Biochemist: A tyrosine on one of the target's loops is ringed by side chains from the starting binder. The target is a DUF4065 domain-containing protein from Haloarculaceae, and the binder is a 93-residue minibinder.

Target: MVELSDLSEREKWILRLLYAPIEGGSSSIEGKTRIVKGLFLIDRMFQNKLGGFAGTGFEFQPYKYGPFDESIYHALDRLEEDNLIEKHVNGQYQGNEFRLTVDGERLAREAFEELDEEEQELLIWIKGKHINQPVAQLLSFVYNRYPDMAENSEYTA

Starting binder: LSEEERRRRQVAAFVRDLARRLESSSAEELELFFSQDDLREMLKVAVESDDPAVARALLRAARRALGPSSEEGLAVLERVARESPNPRLRALV

Computed backbone of the complex, before any changes:
Amino acid sequence: MVELSDLSEREKWILRLLYAPIEGGSSSIEGKTRIVKGLFLIDRMFQNKLGGFAGTGFEFQPYKYGPFDESIYHALDRLEEDNLIEKHVNGQYQGNEFRLTVDGERLAREAFEELDEEEQELLIWIKGKHINQPVAQLLSFVYNRYPDMAENSEYTA
Amino acid sequence: LSEEERRRRQVAAFVRDLARRLESSSAEELELFFSQDDLREMLKVAVESDDPAVARALLRAARRALGPSSEEGLAVLERVARESPNPRLRALV
């Protein structure tokens, strides 16, 4: 049985992101891109707005398509292997919808409740304002707001 | 300009700028960063912005990234272009 204390900060932040409510809809997230950019926005906006934030544990680097950390995919795999999240094919487009399982929801609620009220409100706001939007809109926002993270010149530098 | 119109223009400009990056990306690279749904959503923006060059780049990127293993998904993307009211976009497929 997986307990909250067995989870890394990286895993907790993914669970908190999936748990955070969406006004008038499901809290699941469609597509890994929204999870990646969402975790980046959490990392940056919590740091900017709430002073003393220790970080999500992810180490975002600039890439051709914006901020990225491959360890997000590893954390998703571990959560799925522990039966805390599941992937569903959403529609005919072969995209993945990430959902909490019953066990995942219990742990995600516990992880979310570790946040104080201001932190919970900020996470809900980020999710509704930016993450639960068309993917092109999310990517455009990140690209224009954080332009140093949208270009990766490793092959030219 | 209204807030929504400014956002729409920013999104369209982003998708246009993205086309060049898509052209230079390998199938493996595209698969790492994008799902089929991501490419479909961006294609809708290109079609709605009446931008055949960007829509062509997105369709080519989708063909590279999805290949034979996702023929049904690619067909959906091509249908979005085919059903456009713009004949230049319909000609892409």

Structural biologist: That is the target's Tyr65. All the structures and effects we discuss are computed predictions of the interface, not measurements.

Biochemist: The first variant swaps V11W and F14L in the binder's first helix. Val11 touches target Ala136 and Gln137, while Phe14 lies against Leu139, Ser140 and Tyr143. Is binding predicted to improve, suffer or hold?

Structural biologist: It likely suffers. Trp11 adds target Ser140, and Leu14 trades Leu139 for Tyr155. Tryptophan may be too bulky, or leucine may cover less than the ring did. The starting design remains the current lead.

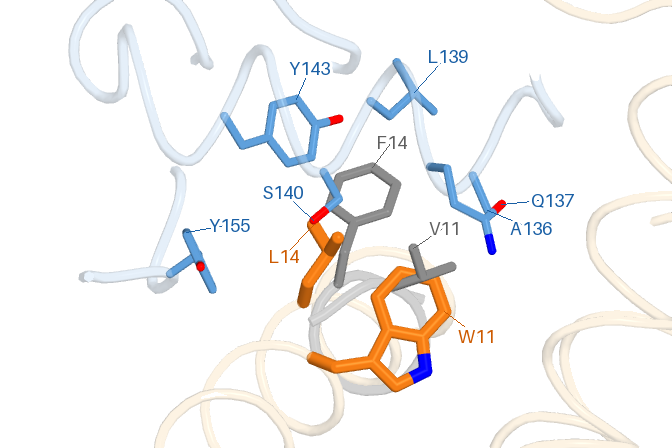
V11W and F14L near target Ala136, Gln137, Leu139 and Tyr143, with old side chains gray, new ones orange and target residues blue. Only one of the repeated predictions is pictured each time, with dashes for its possible hydrogen bonds; the text counts only contacts that most of the models share.

Biochemist: Next come E31D and E41Q. Glu31, in helix 2, hydrogen-bonds through its backbone to target Lys32; Glu41, in helix 3, touches Val135. A predicted improvement or a regression?

Structural biologist: A regression. The binder cannot be placed reliably, so contacts cannot explain why these conservative swaps fare poorly.

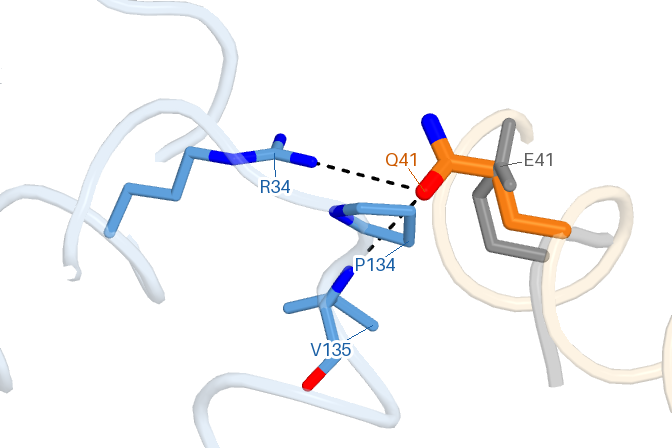
E41Q near target Arg34, Pro134 and Val135.

Biochemist: Now R21F with S70T. Arg21, in helix 1, touches and hydrogen-bonds to target Lys64 and Tyr65. Ser70, in a loop, hydrogen-bonds to target Gln94. Is predicted binding up, down or flat?

Structural biologist: Sharply down, again without a trustworthy bound arrangement. A rigid ring may fit badly where flexible arginine lay, but Thr70 could also be responsible.

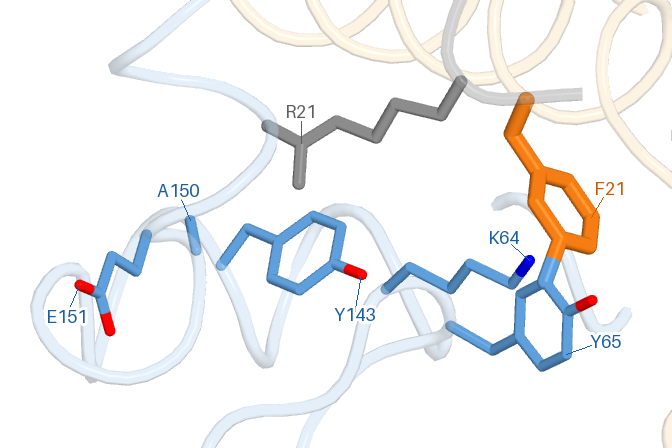
R21F near target Lys64, Tyr65 and Tyr143.

Biochemist: Take L18Q and S35E. Leu18 rests against target Tyr65, and Ser35, in the loop after helix 2, has no lasting contact. A stronger or weaker candidate?

Structural biologist: Much stronger, the prediction suggests, and it becomes the current lead. Gln18 only grazes target Tyr65 and Tyr143. Glu35 reaches Gly31, Lys32 and Gly95, hydrogen-bonding to the backbones of Lys32 and Asn96. Carboxylates readily accept bonds from backbone NH groups, so this plausibly anchors the binder's loop, though neither swap appears alone.

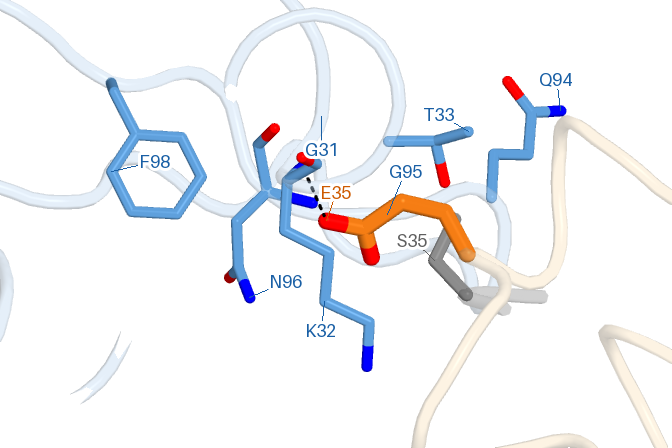
S35E near target Gly31, Lys32, Gly95 and Asn96.

Biochemist: On that lead, R21I and F33H. Arg21 still holds target Lys64 and Tyr65. Phe33, in helix 2, sits among Tyr63, Tyr65 and Phe68, its backbone bonded to target Thr33. What do you estimate for binding?

Structural biologist: It likely improves, and both swaps carry forward. Ile21 gives up the hydrogen bonds but still touches target Lys64 and Tyr65, while binder Gln18 bonds to the Lys64 backbone. His33 keeps the aromatic neighbors. Compact nonpolar cover and a smaller, more polar ring may both suit this patch.

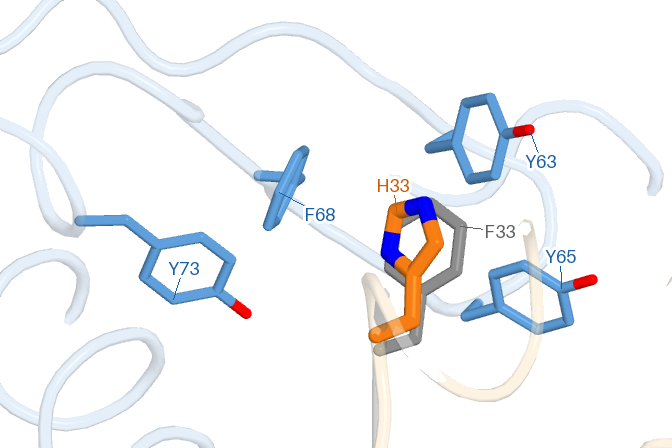
F33H near target Tyr63, Tyr65 and Phe68.

Biochemist: Then L22F and L32H. Leu22 touches target Tyr65. Leu32 meets Phe68, Glu70 and Tyr73, with a backbone bond to Tyr73. Is this a predicted improvement or regression over the current lead?

Structural biologist: Neither; it comes out on par, so the lead stands. Phe22 still touches target Tyr65. His32 keeps Tyr73 and trades the Phe68 contact for a hydrogen bond to Glu70. Either both swaps are neutral or they cancel.

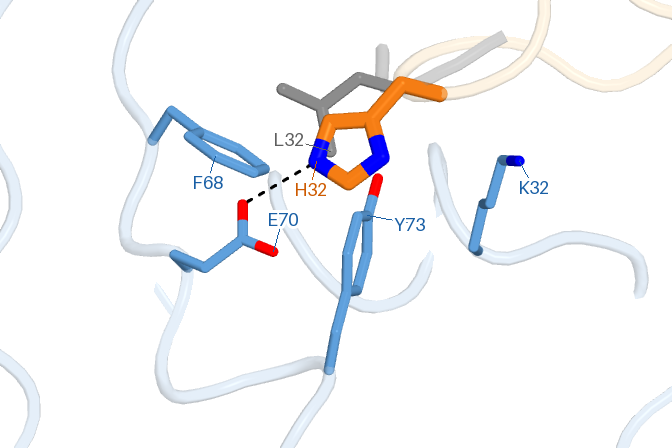
L32H near target Phe68, Glu70 and Tyr73.

Biochemist: Consider E29D and D38T. Glu29, in helix 2, forms a salt bridge with target Lys64 and a hydrogen bond to Tyr63. Asp38, in helix 3, bonds to target Thr33 and touches Val135. Up, down or flat?

Structural biologist: Predicted binding goes down. Asp29 keeps the salt bridge but bonds to target Tyr65 instead of Tyr63, and Thr38 still bonds to Thr33. Binder Asp17, Gln18 and Glu35 lose hydrogen bonds, perhaps because the shorter acid pulls the binder slightly out of position.

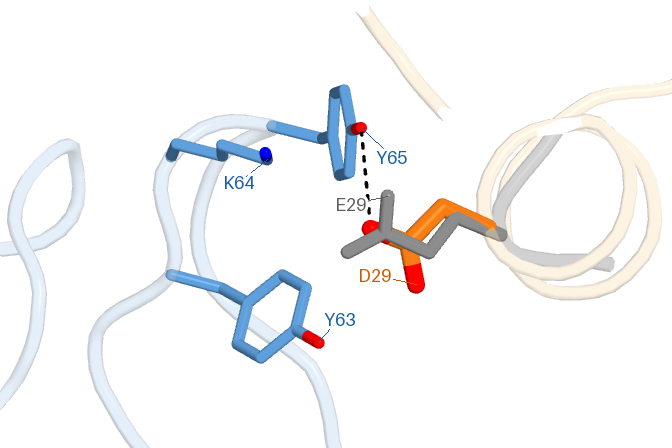
E29D near target Tyr63, Lys64 and Tyr65.

Biochemist: L32H returns, paired with E71P. Leu32 lies against target Phe68, Glu70 and Tyr73, while Glu71, in helix 5, stays clear of the target. Stronger or weaker?

Structural biologist: Stronger, by prediction, and this is now the current lead. His32 hydrogen-bonds to target Glu70 and, through its backbone, to Lys32 and Tyr73. Pro71 makes no lasting contact. Since His32 with Phe22 only drew level, proline may steady the start of its helix, or Phe22 may have masked a benefit from histidine.

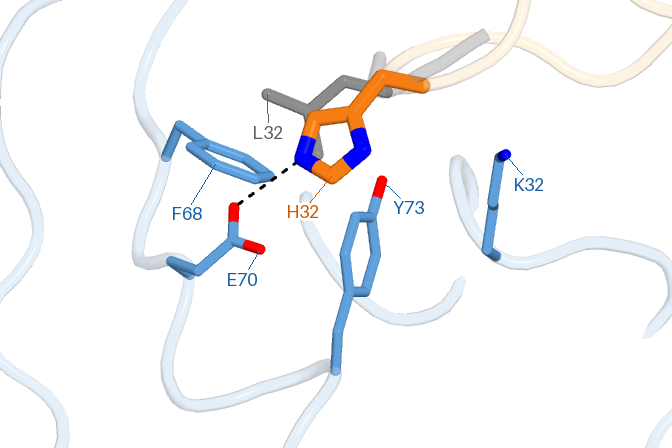
L32H near target Lys32, Phe68, Glu70 and Tyr73.

Biochemist: What about E29Q and H33V? Glu29 pairs with target Lys64, and His33 touches Tyr63, Tyr65 and Phe68, its backbone bonded to Thr33. Is binding expected to improve, suffer or hold?

Structural biologist: It likely suffers badly. Gln29 and Val33 each touch only target Tyr65. A neutral amide cannot form the salt bridge, and valine is probably too short to span the aromatic cluster. Either loss could dominate.

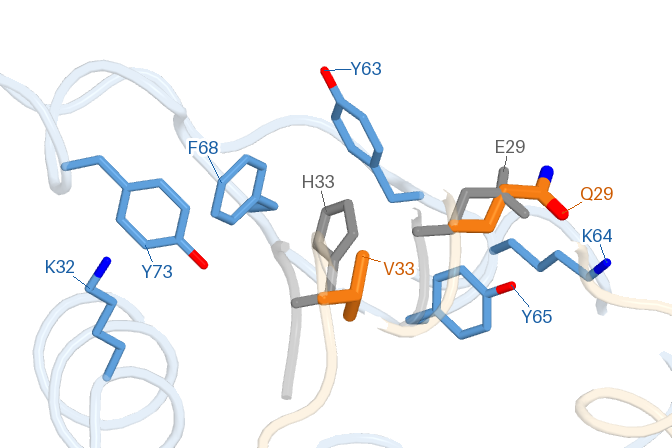
E29Q and H33V near target Tyr63, Lys64, Tyr65 and Phe68.

Biochemist: Next, D17E and D37A. Asp17, in helix 1, hydrogen-bonds to target Tyr143. Asp37, in helix 3, touches Tyr93 and Gln94, bonding backbone to backbone with the latter. Improvement or regression?

Structural biologist: Neither; predicted binding is on par, and the lead stays. Glu17 lies against target Tyr143 and Tyr155 without the hydrogen bond. Ala37 keeps the backbone bond to Gln94, which suggests the side chain there is dispensable.

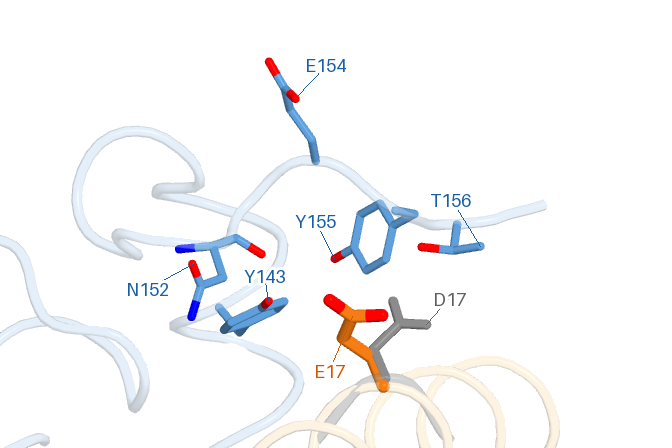
D17E near target Tyr143 and Tyr155.

Biochemist: Now H33I and D37E, replacing the histidine among target Tyr63, Tyr65 and Phe68 and the aspartate beside Tyr93 and Gln94. Which way does predicted binding move?

Structural biologist: Steeply down. Ile33 retains only target Tyr65, as valine did, and Glu37 loses its hold on the target. Both branched replacements miss Tyr63 and Phe68, which argues for a flat ring at binder position 33, although each comes with a second swap.

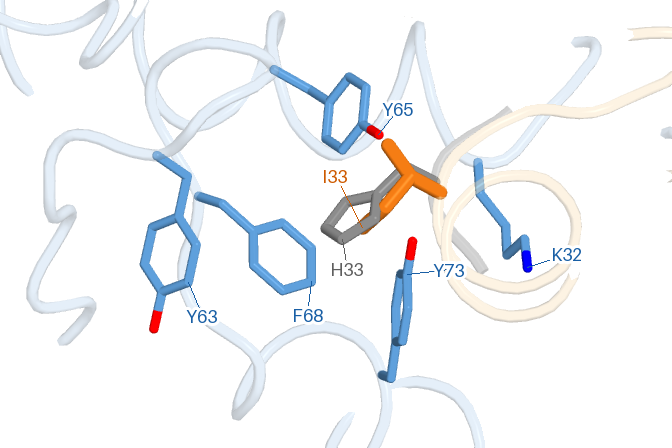
H33I near target Tyr63, Tyr65 and Phe68.

Biochemist: Then R20Y and E29K. Arg20, in helix 1, forms a salt bridge with target Glu154, and Glu29 with Lys64. A stronger or weaker candidate?

Structural biologist: It is predicted to be far weaker, with no dependable placement of the binder. Neither new residue can preserve its salt bridge, and Lys29 would probably repel target Lys64.

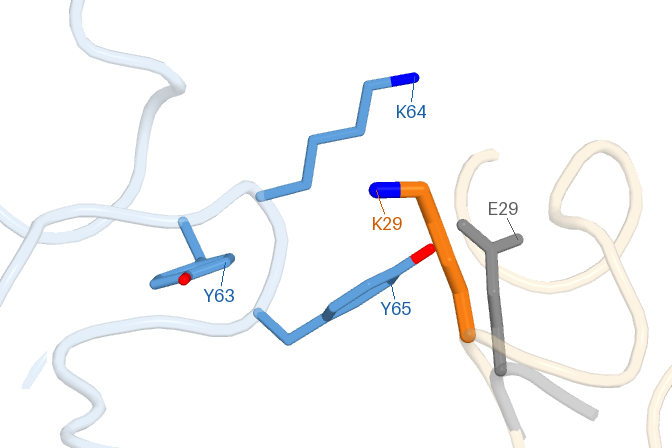
E29K near target Tyr63, Lys64 and Tyr65.

Biochemist: Take R7E and K44E. Arg7, in helix 1, touches and hydrogen-bonds to target Gln137; Lys44, in helix 3, has no regular partner. Your estimate for binding?

Structural biologist: It likely holds, leaving the lead unchanged. Glu7 just brushes target Gln137 and Glu44 stays unengaged, while binder Glu41 gains a salt bridge to target Arg34. Arg7's bond seems expendable, unless that gain compensates.

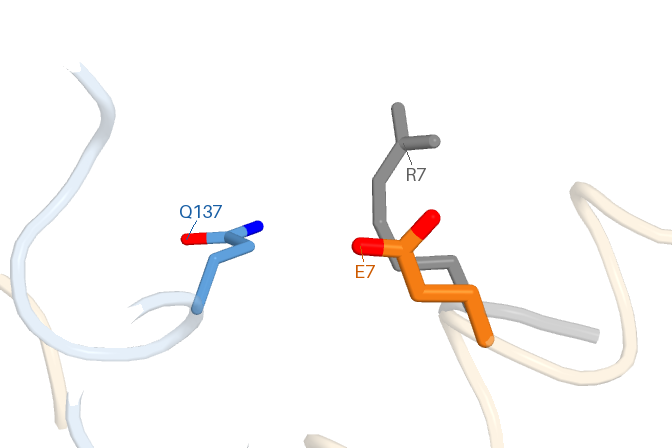
R7E near target Gln137.

Biochemist: Now I21W and V76L. Ile21 covers target Lys64 and Tyr65, and Val76, in helix 5, touches Gln94. Does the prediction show an improvement or a regression?

Structural biologist: A large regression. Trp21 keeps target Lys64 but leaves Tyr65 for Asn152, and Leu76 loses Gln94. Together with the Phe21 variant, this hints that big rings fit poorly there, though neither is isolated.

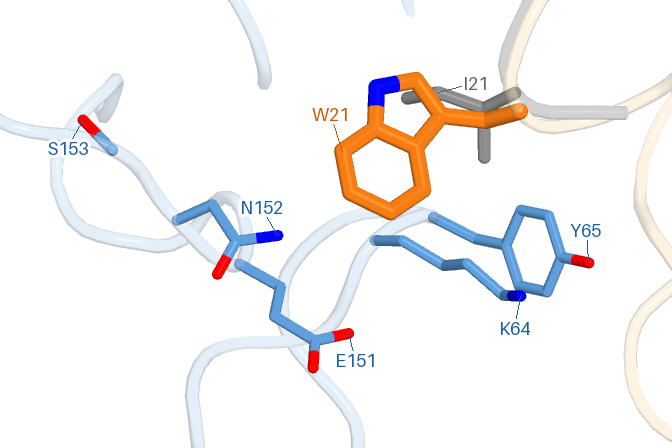
I21W near target Lys64, Tyr65 and Asn152.

Biochemist: Consider R7K with D17E. Arg7 hydrogen-bonds to target Gln137, and Asp17 to Tyr143. Up, down or flat?

Structural biologist: Flat, as modelled, so neither is kept. Lys7 touches target Gln137 without the bond, and Glu17 does bond to Tyr143 here. Both positions appear to tolerate a similar side chain.

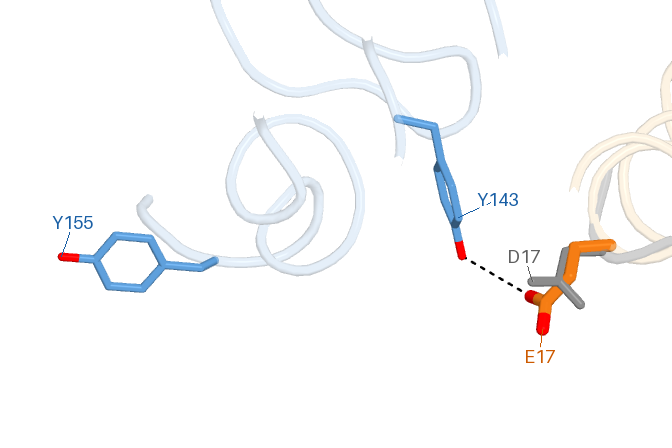
D17E near target Tyr143 and Tyr155.

Biochemist: And R7Y with V11F? Arg7 bonds to target Gln137, and Val11 sits against Ala136, Gln137 and Ser140. Stronger or weaker?

Structural biologist: Much weaker, it seems from the prediction. Tyr7 still bonds to target Gln137 and Phe11 keeps valine's neighbors, but binder Gln10, Leu22 and His32 lose contacts. Trp11 also appears in a poorer variant, so bulk there may wedge the helix away from the target.

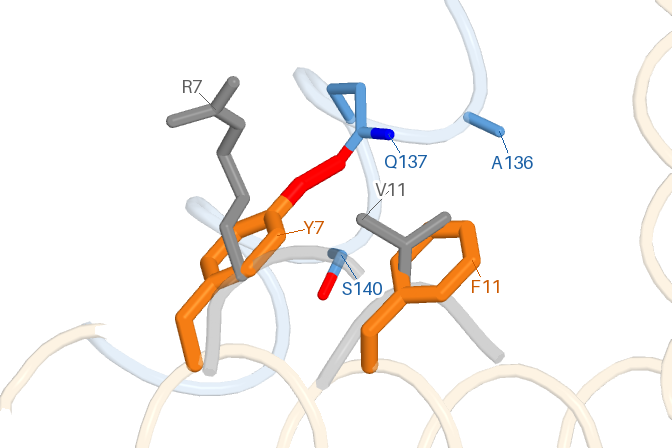
R7Y and V11F near target Ala136, Gln137 and Ser140.

Biochemist: Which design comes out best overall?

Structural biologist: The one carrying L18Q, R21I, L32H, F33H, S35E and E71P. It is predicted to bind far better than the start, with a confidently modelled interface.

Final binder: LSEEERRRRQVAAFVRDQARILESSSAEELEHHFEQDDLREMLKVAVESDDPAVARALLRAARRALGPSSPEGLAVLERVARESPNPRLRALV

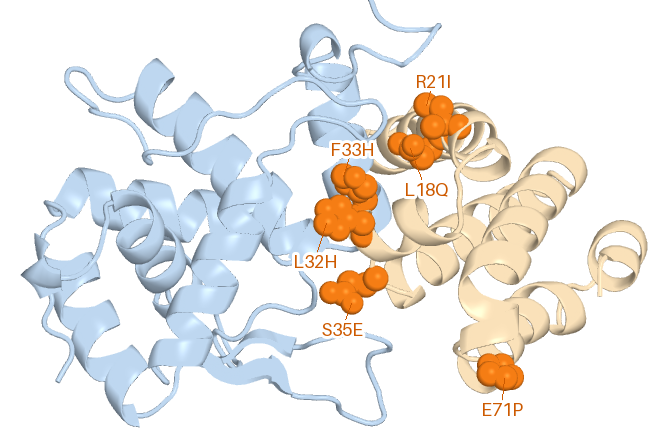
The whole final complex, with the target pale blue, the binder pale orange and side chains that differ from the start as orange spheres.

Biochemist: So what does this target want from a binder?

Structural biologist: Around target Tyr65, the predictions favor a compact nonpolar residue at binder position 21, a ring such as histidine at 33 that also reaches Tyr63 and Phe68, and glutamate at 29 opposite Lys64. They favor glutamate at 35 to engage the backbones of target Lys32 and Asn96, and accommodate histidine at 32 beside Glu70. Along the target helix bearing Ala136 and Tyr143, they support keeping binder Val11 and Phe14.

They disfavor large aromatics at 11 and 21, valine or isoleucine at 33, and shortening, neutralizing or reversing the acid at 29. Positions 7 and 17 look more forgiving, and 37 accepts alanine. Because the swaps all come in pairs, each preference remains an inference.